# Tracing a minibinder interface on an OmpR/PhoB-type protein

The starting design was a helical, 94-residue minibinder with no reliably predicted position on its target, an OmpR/PhoB-type domain-containing protein from unclassified Chloroflexota. All structures and outcomes here were computed rather than measured.

Target sequence, possibly one domain of the protein: MSGAAPPGPPSVNESDMIRAGDLLIDRERYLVTVHGRPVRLTFMEFNALWYIVEQSGRVVTYDALAQALWGKPVPHARRRLAVIISRIRSKLGEAADIIDTVTRVGYRLAPLLAD

Starting binder: MSAVKAAKKKFMKEVRKNVKNKVYAENLEGFVDEAMEAVRAKEEYPLKDMLIGFKKQLKFVLSEEVESEEIKKKIEKLREEASEKLIEAFKELQ

Co-folded model of the target and the binder:
């Protein structure tokens, strides 16, 4: 047995949609719903949320998230990210707690109902 | 940026005429507006991703809201024109 893991990131079909509690994220269509209600996210907000949720609870450092969003180092990255995350939380409303802040490190998908 | 604004106006006029779901229409407008901000900030990487997402979201919205293939083609052409103007504006600010 080779024991080889699947290569690289998941295929587009496999990773195009993620459900996290009441949140449904469709990357192919750039759509988000909470309890089936569409949520209006900007492009940067959507990509930040997607990247965090895609990591399945692993902490996404400020640098990793900034690289995902801007493709390069940017000035004041932590502060710019904090603004984006705050806007996402405001728009998610009751689902705001799905994004967990790990102080001085970054962000992660919070365990919603994992026991 | 005046050419981008004109292309946005033409695109959104047809979108609002044919797409009844207000959230879908606002999301499409938001994509254009955020791409314009990326152009002003000279941020090429987000711009490229935004234009890909713009095309994908329009494809979904048209499939849900518009039956006429003629109208779908018209709106898609307007999306393409808006994307072309955004790319041109980005190059001019270099």
């Amino acid at each position: 047995m080779s024991g080889a893991a699947p290569p690289g990131p998941p295929s587009v079909n496999e990773s195009d949609m993620i459900r996290a509690g009441d949140l449904l994220i469709d990357r192919e269509r750039y759509l988000v719903t909470v309890h089936g209600r569409p949520v209006r996210l900007t492009f940067m907000e959507f990509n930040a949320l997607w990247y965090i949720v895609e990591q399945s609870g692993r902490v996404v450092t400020y640098d990793a998230l900034a690289q995902a969003l801007w493709g390069k180092p940017v000035p004041h990255a932590r502060r710019r990210l904090a603004v984006i995350i705050s806007r996402i939380r405001s728009k998610l409303g009751e689902a705001a707690d799905i994004i967990d802040t790990v102080t001085r490190v970054g962000y992660r998908l919070a365990p919603l109902l994992a026991d | 940026m005046s050419a981008v604004k004109a292309a946005k106006k033409k695109f959104m006029k047809e979108v609002r005429k044919n797409v009844k779901n207000k959230v879908y229409a606002e999301n499409l407008e938001g994509f254009v507006d955020e791409a314009m901000e990326a152009v002003r900030a000279k941020e090429e990487y987000p711009l490229k991703d935004m234009l890909i997402g713009f095309k994908k979201q329009l494809k979904f919205v048209l499939s849900e809201e518009v039956e006429s293939e003629e109208i779908k083609k018209k709106i898609e052409k307007l999306r393409e024109e808006a994307s072309e103007k955004l790319i041109e504006a980005f190059k001019e600010l270099q």

Each mutant was made from, and compared with, the best design so far, called the incumbent.

## Binder helices 2 and 3 and their connecting loop

Applied to the starting design, glutamate 34 to alanine with glutamate 43 to aspartate was predicted to disfavor binding. The changes removed a carboxylate from helix 2 and shortened a loop side chain, but neither design docked reliably enough to explain the loss.

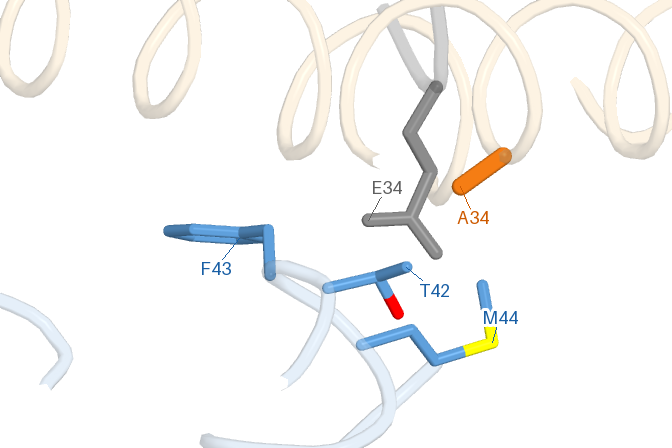
Glutamate 34 to alanine near target Thr42, Phe43 and Met44, with the old side chain gray, the new one orange and target residues blue. Throughout, dashed lines are the polar contacts of just the one model drawn; some don't hold up in repeat predictions, and the text doesn't count them.

Introducing asparagine 27 to tyrosine, glutamate 34 to asparagine and tyrosine 45 to glutamine lowered the predicted affinity. The binder's placement remained uncertain, and the three effects could not be separated.

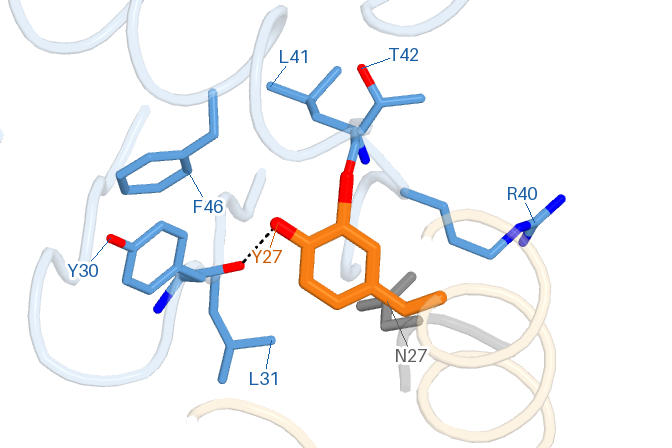
Asparagine 27 to tyrosine, with target Tyr30, Leu31, Arg40 and their neighbors.

In this binder, glutamate 34 to phenylalanine alone reduced modelled binding. An aromatic ring apparently served less well than the carboxylate, though no dependable contacts showed why.

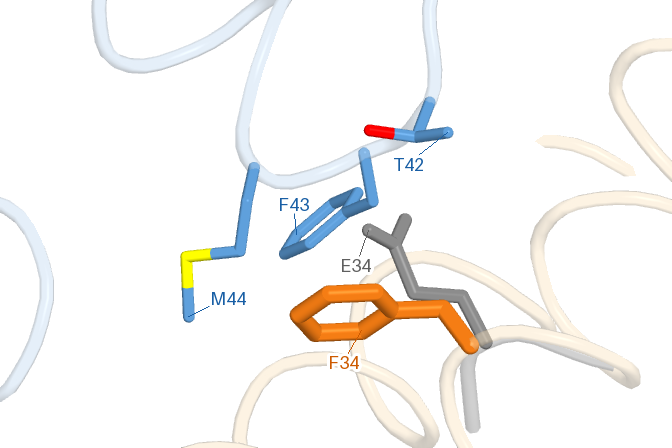
Glutamate 34 to phenylalanine near target Thr42, Phe43 and Met44.

Applied together, asparagine 27 to glutamate, methionine 50 to tyrosine and glutamine 57 to tyrosine disfavored binding in the model. Adding a charge and two rings left the binder's position unresolved, and no single change could be blamed.

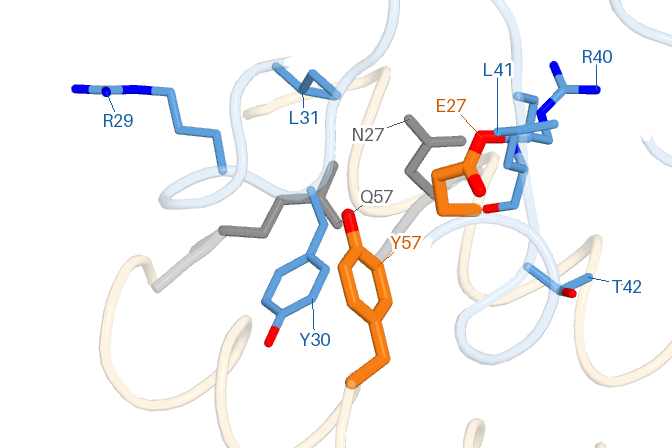
Asparagine 27 to glutamate and glutamine 57 to tyrosine, with target Arg29 through Leu31 and Arg40 through Thr42.

Introducing proline 46 to aspartate lowered the computed affinity. A charge replaced a nonpolar ring near the start of helix 3, but without a trustworthy complex the cause stayed open.

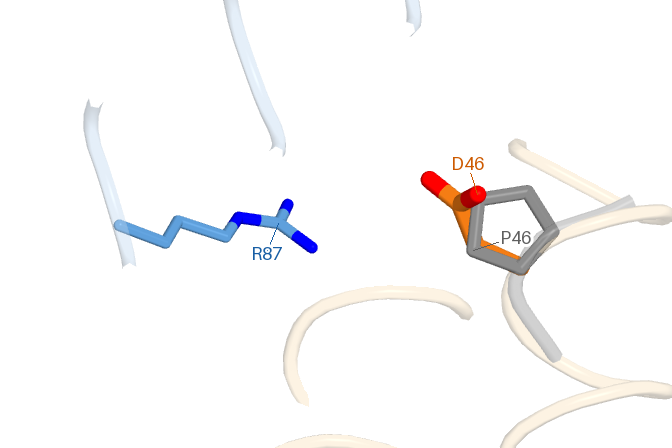
Proline 46 to aspartate near target Arg87, with the old binder laid onto the new pose.

In this binder, glutamate 43 to lysine with proline 46 to serine reduced predicted binding. Reversing the loop charge and adding a small polar residue produced no settled interface to interpret. The starting design remained the incumbent.

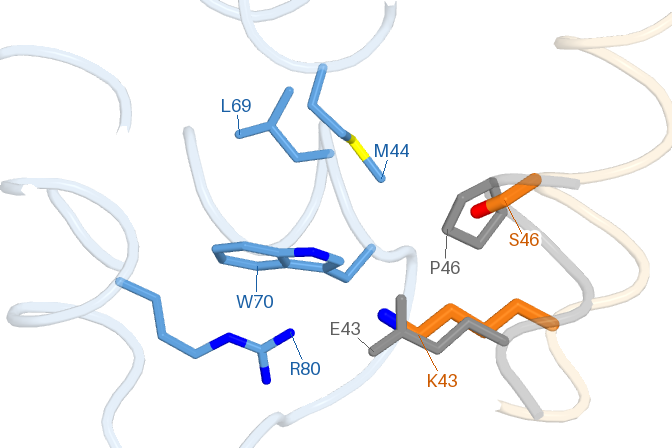
Proline 46 to serine and glutamate 43 to lysine, with target Met44, Leu69, Trp70 and Arg80.

## Around target Phe43 and Ala68

Applied to the incumbent, aspartate 49 to arginine was predicted to favor binding strongly, and it was carried forward. The binder now took a defined position, with its Arg49 lying against target Phe43 and hydrogen-bonding to the backbone of target Ala68. Arginine offers a long packing surface and hydrogen-bond donors, both of which aspartate's side chain lacks. These probably outweighed repulsion from nearby target Arg27.

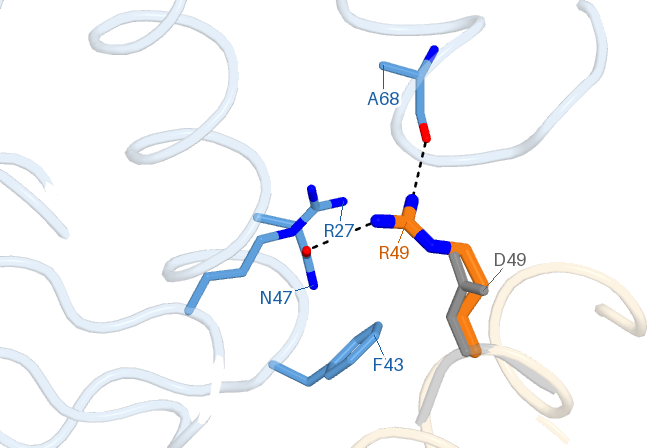
Aspartate 49 to arginine among target Arg27, Phe43, Asn47 and Ala68.

## The target strand at Tyr30 and Leu31

Introducing asparagine 27 to aspartate sharply lowered the predicted affinity. Binder Asn27 had only grazed target Leu31 and Arg40, yet the mutant lost its defined placement. Those light contacts did not explain the drop, especially as an acid might have been expected to suit the arginine.

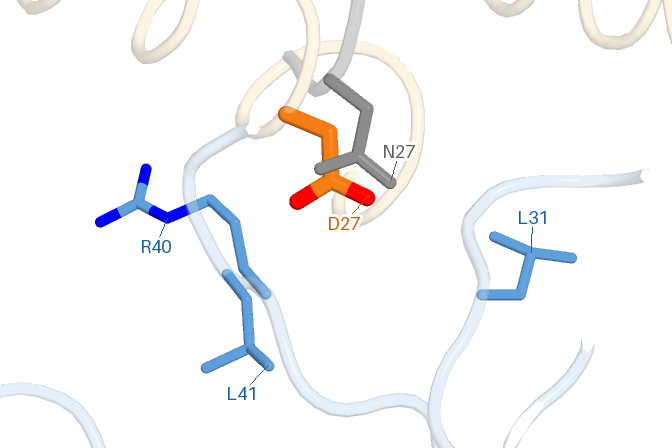
Asparagine 27 to aspartate near target Leu31, Arg40 and Leu41.

In the incumbent, asparagine 27 to threonine with glutamine 57 to tyrosine boosted modelled binding, and both were kept. Binder Thr27 just brushed target Arg40. Binder Gln57 had hydrogen-bonded to the backbone of target Arg29 and Tyr30, whereas Tyr57 packed against those residues. Meanwhile, binder Tyr24 lost its contact with target Leu31.

Aromatic packing may have helped, but neither change was tested alone. Tyr57 had also appeared in an earlier losing mutant, so any benefit probably depended on its companions or on an already positioned binder.

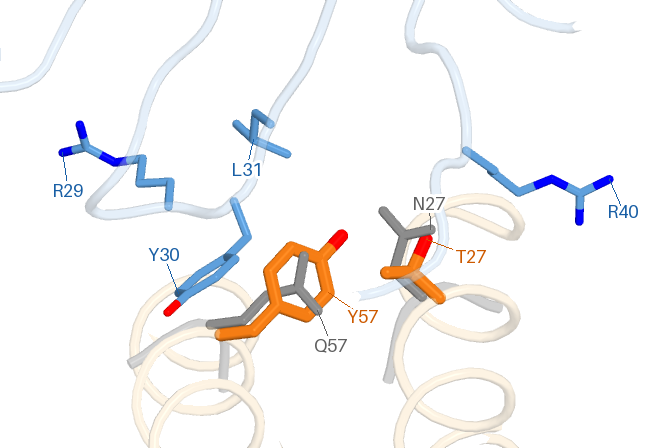
Glutamine 57 to tyrosine and asparagine 27 to threonine, with target Arg29, Tyr30, Leu31 and Arg40.

## The target helices at Phe43 and Trp70

Applied to the incumbent, phenylalanine 31 to leucine with glutamate 34 to asparagine strongly disfavored predicted binding. Binder Phe31 had rested against target Tyr30 and Phe43. Binder Glu34 had lain along target Thr42, Phe43 and Met44, hydrogen-bonding to the threonine and the backbone of the other two. A carboxylate suits the exposed amides at the start of a helix, which the shorter, neutral asparagine may have served poorly. The mutant no longer docked reliably, though losing the ring could also have been responsible.

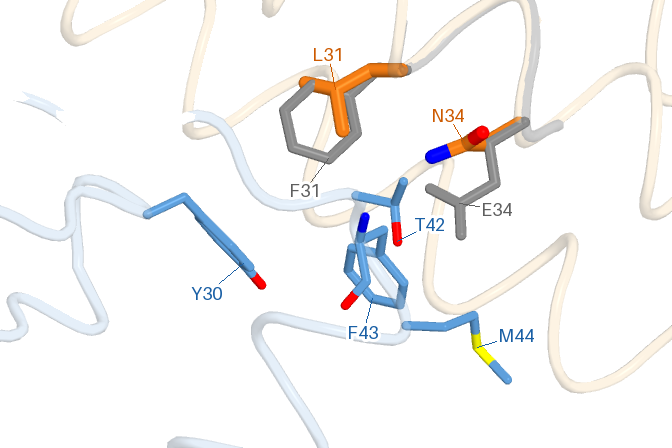
Glutamate 34 to asparagine and phenylalanine 31 to leucine, laid onto the earlier design's pose beside target Tyr30, Thr42, Phe43 and Met44.

Introducing glutamate 43 to phenylalanine, tyrosine 45 to serine and phenylalanine 60 to tryptophan greatly lowered the computed affinity. Binder Glu43 had formed a salt bridge with target Arg80, binder Tyr45 had covered target Leu69, Trp70 and Gly71, and binder Phe60 had leaned on target Arg29 and Leu31. The mutant had no dependable placement. Lost charge, lost packing or added bulk could each have contributed.

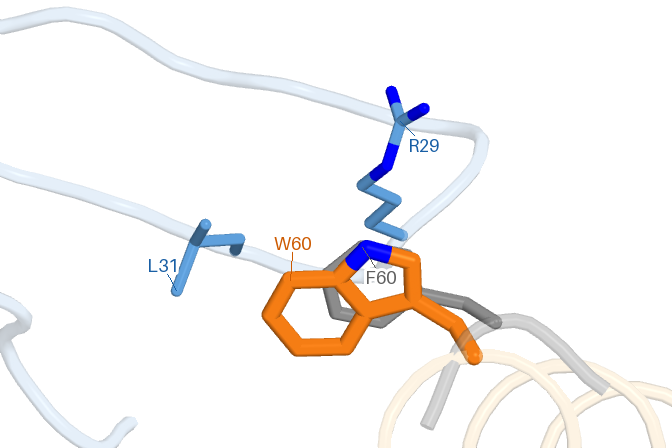
Phenylalanine 60 to tryptophan beside target Arg29 and Leu31.

In this binder, proline 46 to leucine boosted predicted binding and was retained. Proline had touched target Trp70, while leucine reached target Met44 as well. A larger nonpolar side chain plausibly suited this hydrophobic patch, consistent with the earlier losses of mutants carrying aspartate or serine here.

Other contacts shifted too. Binder Glu43 switched its salt bridge from target Arg80 to Lys72, binder Arg49 added a hydrogen bond to the backbone of target Leu69, and binder Lys56 paired with target Glu28. Binder Glu26 lost its salt bridge to target Arg40, and binder Tyr45 came off target Leu69.

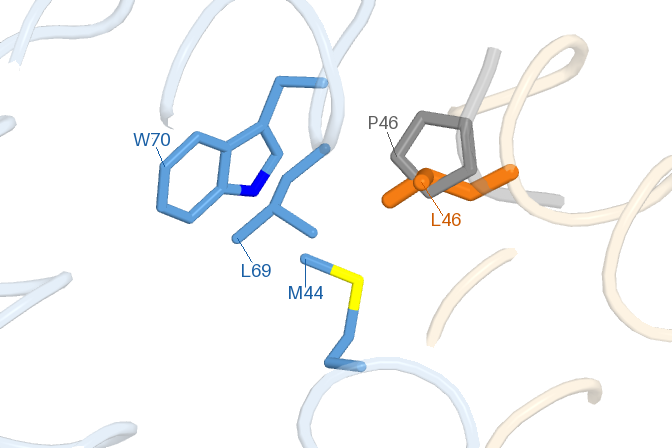
Proline 46 to leucine among target Met44, Leu69 and Trp70.

Applied to the incumbent, methionine 50 to phenylalanine strongly disfavored modelled binding. Methionine had contacted target Phe43, and the ring met both Phe43 and Met44. Binder Tyr57 gained packing against target Arg29 in this comparison, but binder Tyr24 left target Pro38 and binder Lys56 lost its salt bridge to target Glu28. The rigid ring may have displaced an interface that flexible methionine accommodated. Tyrosine here had likewise belonged to a losing mutant.

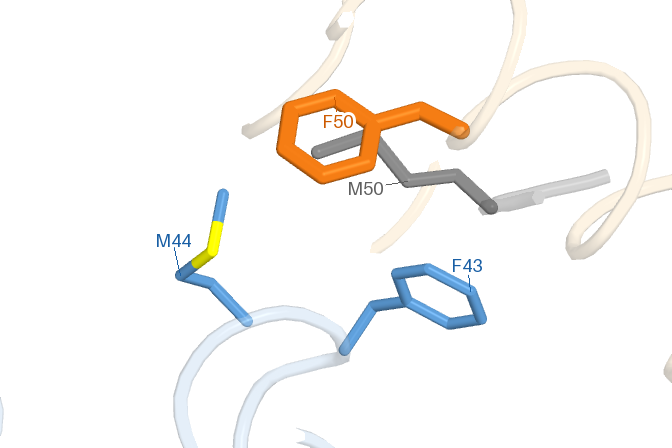
Methionine 50 to phenylalanine beside target Phe43 and Met44.

## The target loops at Pro38 and Glu28

Introducing valine 23 to threonine and lysine 85 to glutamate raised the predicted affinity, and both were carried forward. Threonine, similar in shape to valine, kept the packing against target Pro38, Val39 and Arg40. Binder position 85, on helix 4, made no persistent target contact with either charge. The contacts therefore left the gain unexplained.

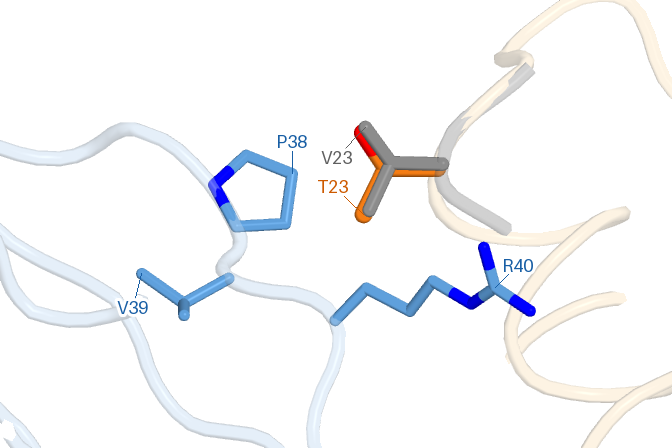
Valine 23 to threonine beside target Pro38, Val39 and Arg40.

In this binder, lysine 56 to leucine reduced computed binding, so lysine stayed. Leucine preserved the packing against target Tyr30 but could not form the salt bridge to target Glu28, suggesting that the charge mattered.

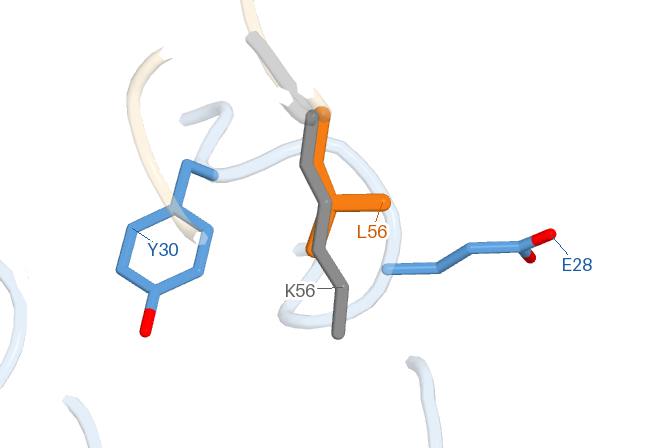
Lysine 56 to leucine beside target Glu28 and Tyr30.

## Behind the binding face

Applied together, leucine 58 to alanine, leucine 62 to isoleucine and isoleucine 71 to glutamate were predicted to favor binding, and all were kept. None of these positions on helices 3 and 4 touched the target consistently, before or after. An adjustment of the binder's own packing was possible, but the contacts offered no explanation.

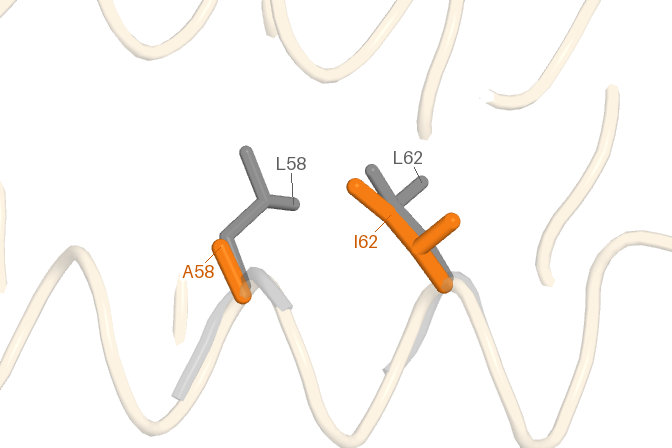
Leucine 58 to alanine and leucine 62 to isoleucine, with no target residue close enough to draw.

## The whole interface

That last mutant was the best design overall, with a confidently modelled interface and far better predicted binding than the start. It carried Thr23, Thr27, Leu46, Arg49, Tyr57, Ala58, Ile62, Glu71 and Glu85.

Final binder: MSAVKAAKKKFMKEVRKNVKNKTYAETLEGFVDEAMEAVRAKEEYLLKRMLIGFKKYAKFVISEEVESEEEKKKIEKLREEASEELIEAFKELQ

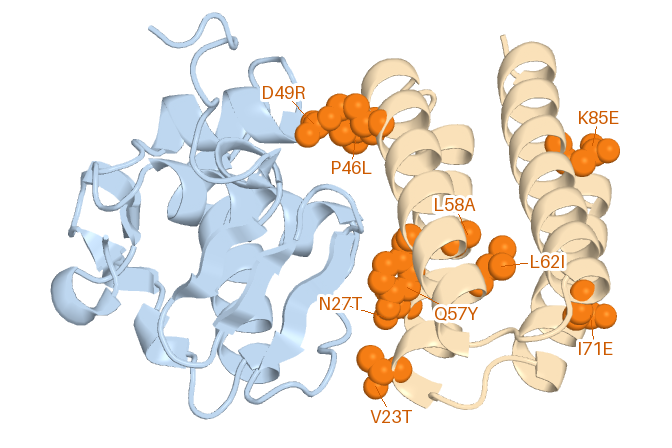
The final complex, with the target pale blue, the binder pale orange and side chains that differ from the start as orange spheres.

The predictions favored a binder that covered target Phe43, Met44 and Trp70 while hydrogen-bonding to the nearby backbone. Binder Phe31, Tyr45, Leu46 and flexible Met50 supplied the packing. Binder Arg49, the clearest single gain, reached the backbone of target Ala68 and Leu69, and acidic binder Glu34 met that of target Phe43 and Met44.

Around this center, the favored binder laid aromatic Tyr57 and Phe60 across target Arg29 through Leu31, and set Thr23 and Tyr24 against the target's Pro38 loop. Its positive Lys56 paired with target Glu28, and its negative Glu43 with target Lys72.

Single changes argued against aspartate at binder positions 27, 46 and 49, phenylalanine at 34 and 50, and leucine at 56. The predictions also discouraged shrinking the rings at 31 and 45, enlarging the one at 60 or replacing Glu43, though those changes were tested only in combinations.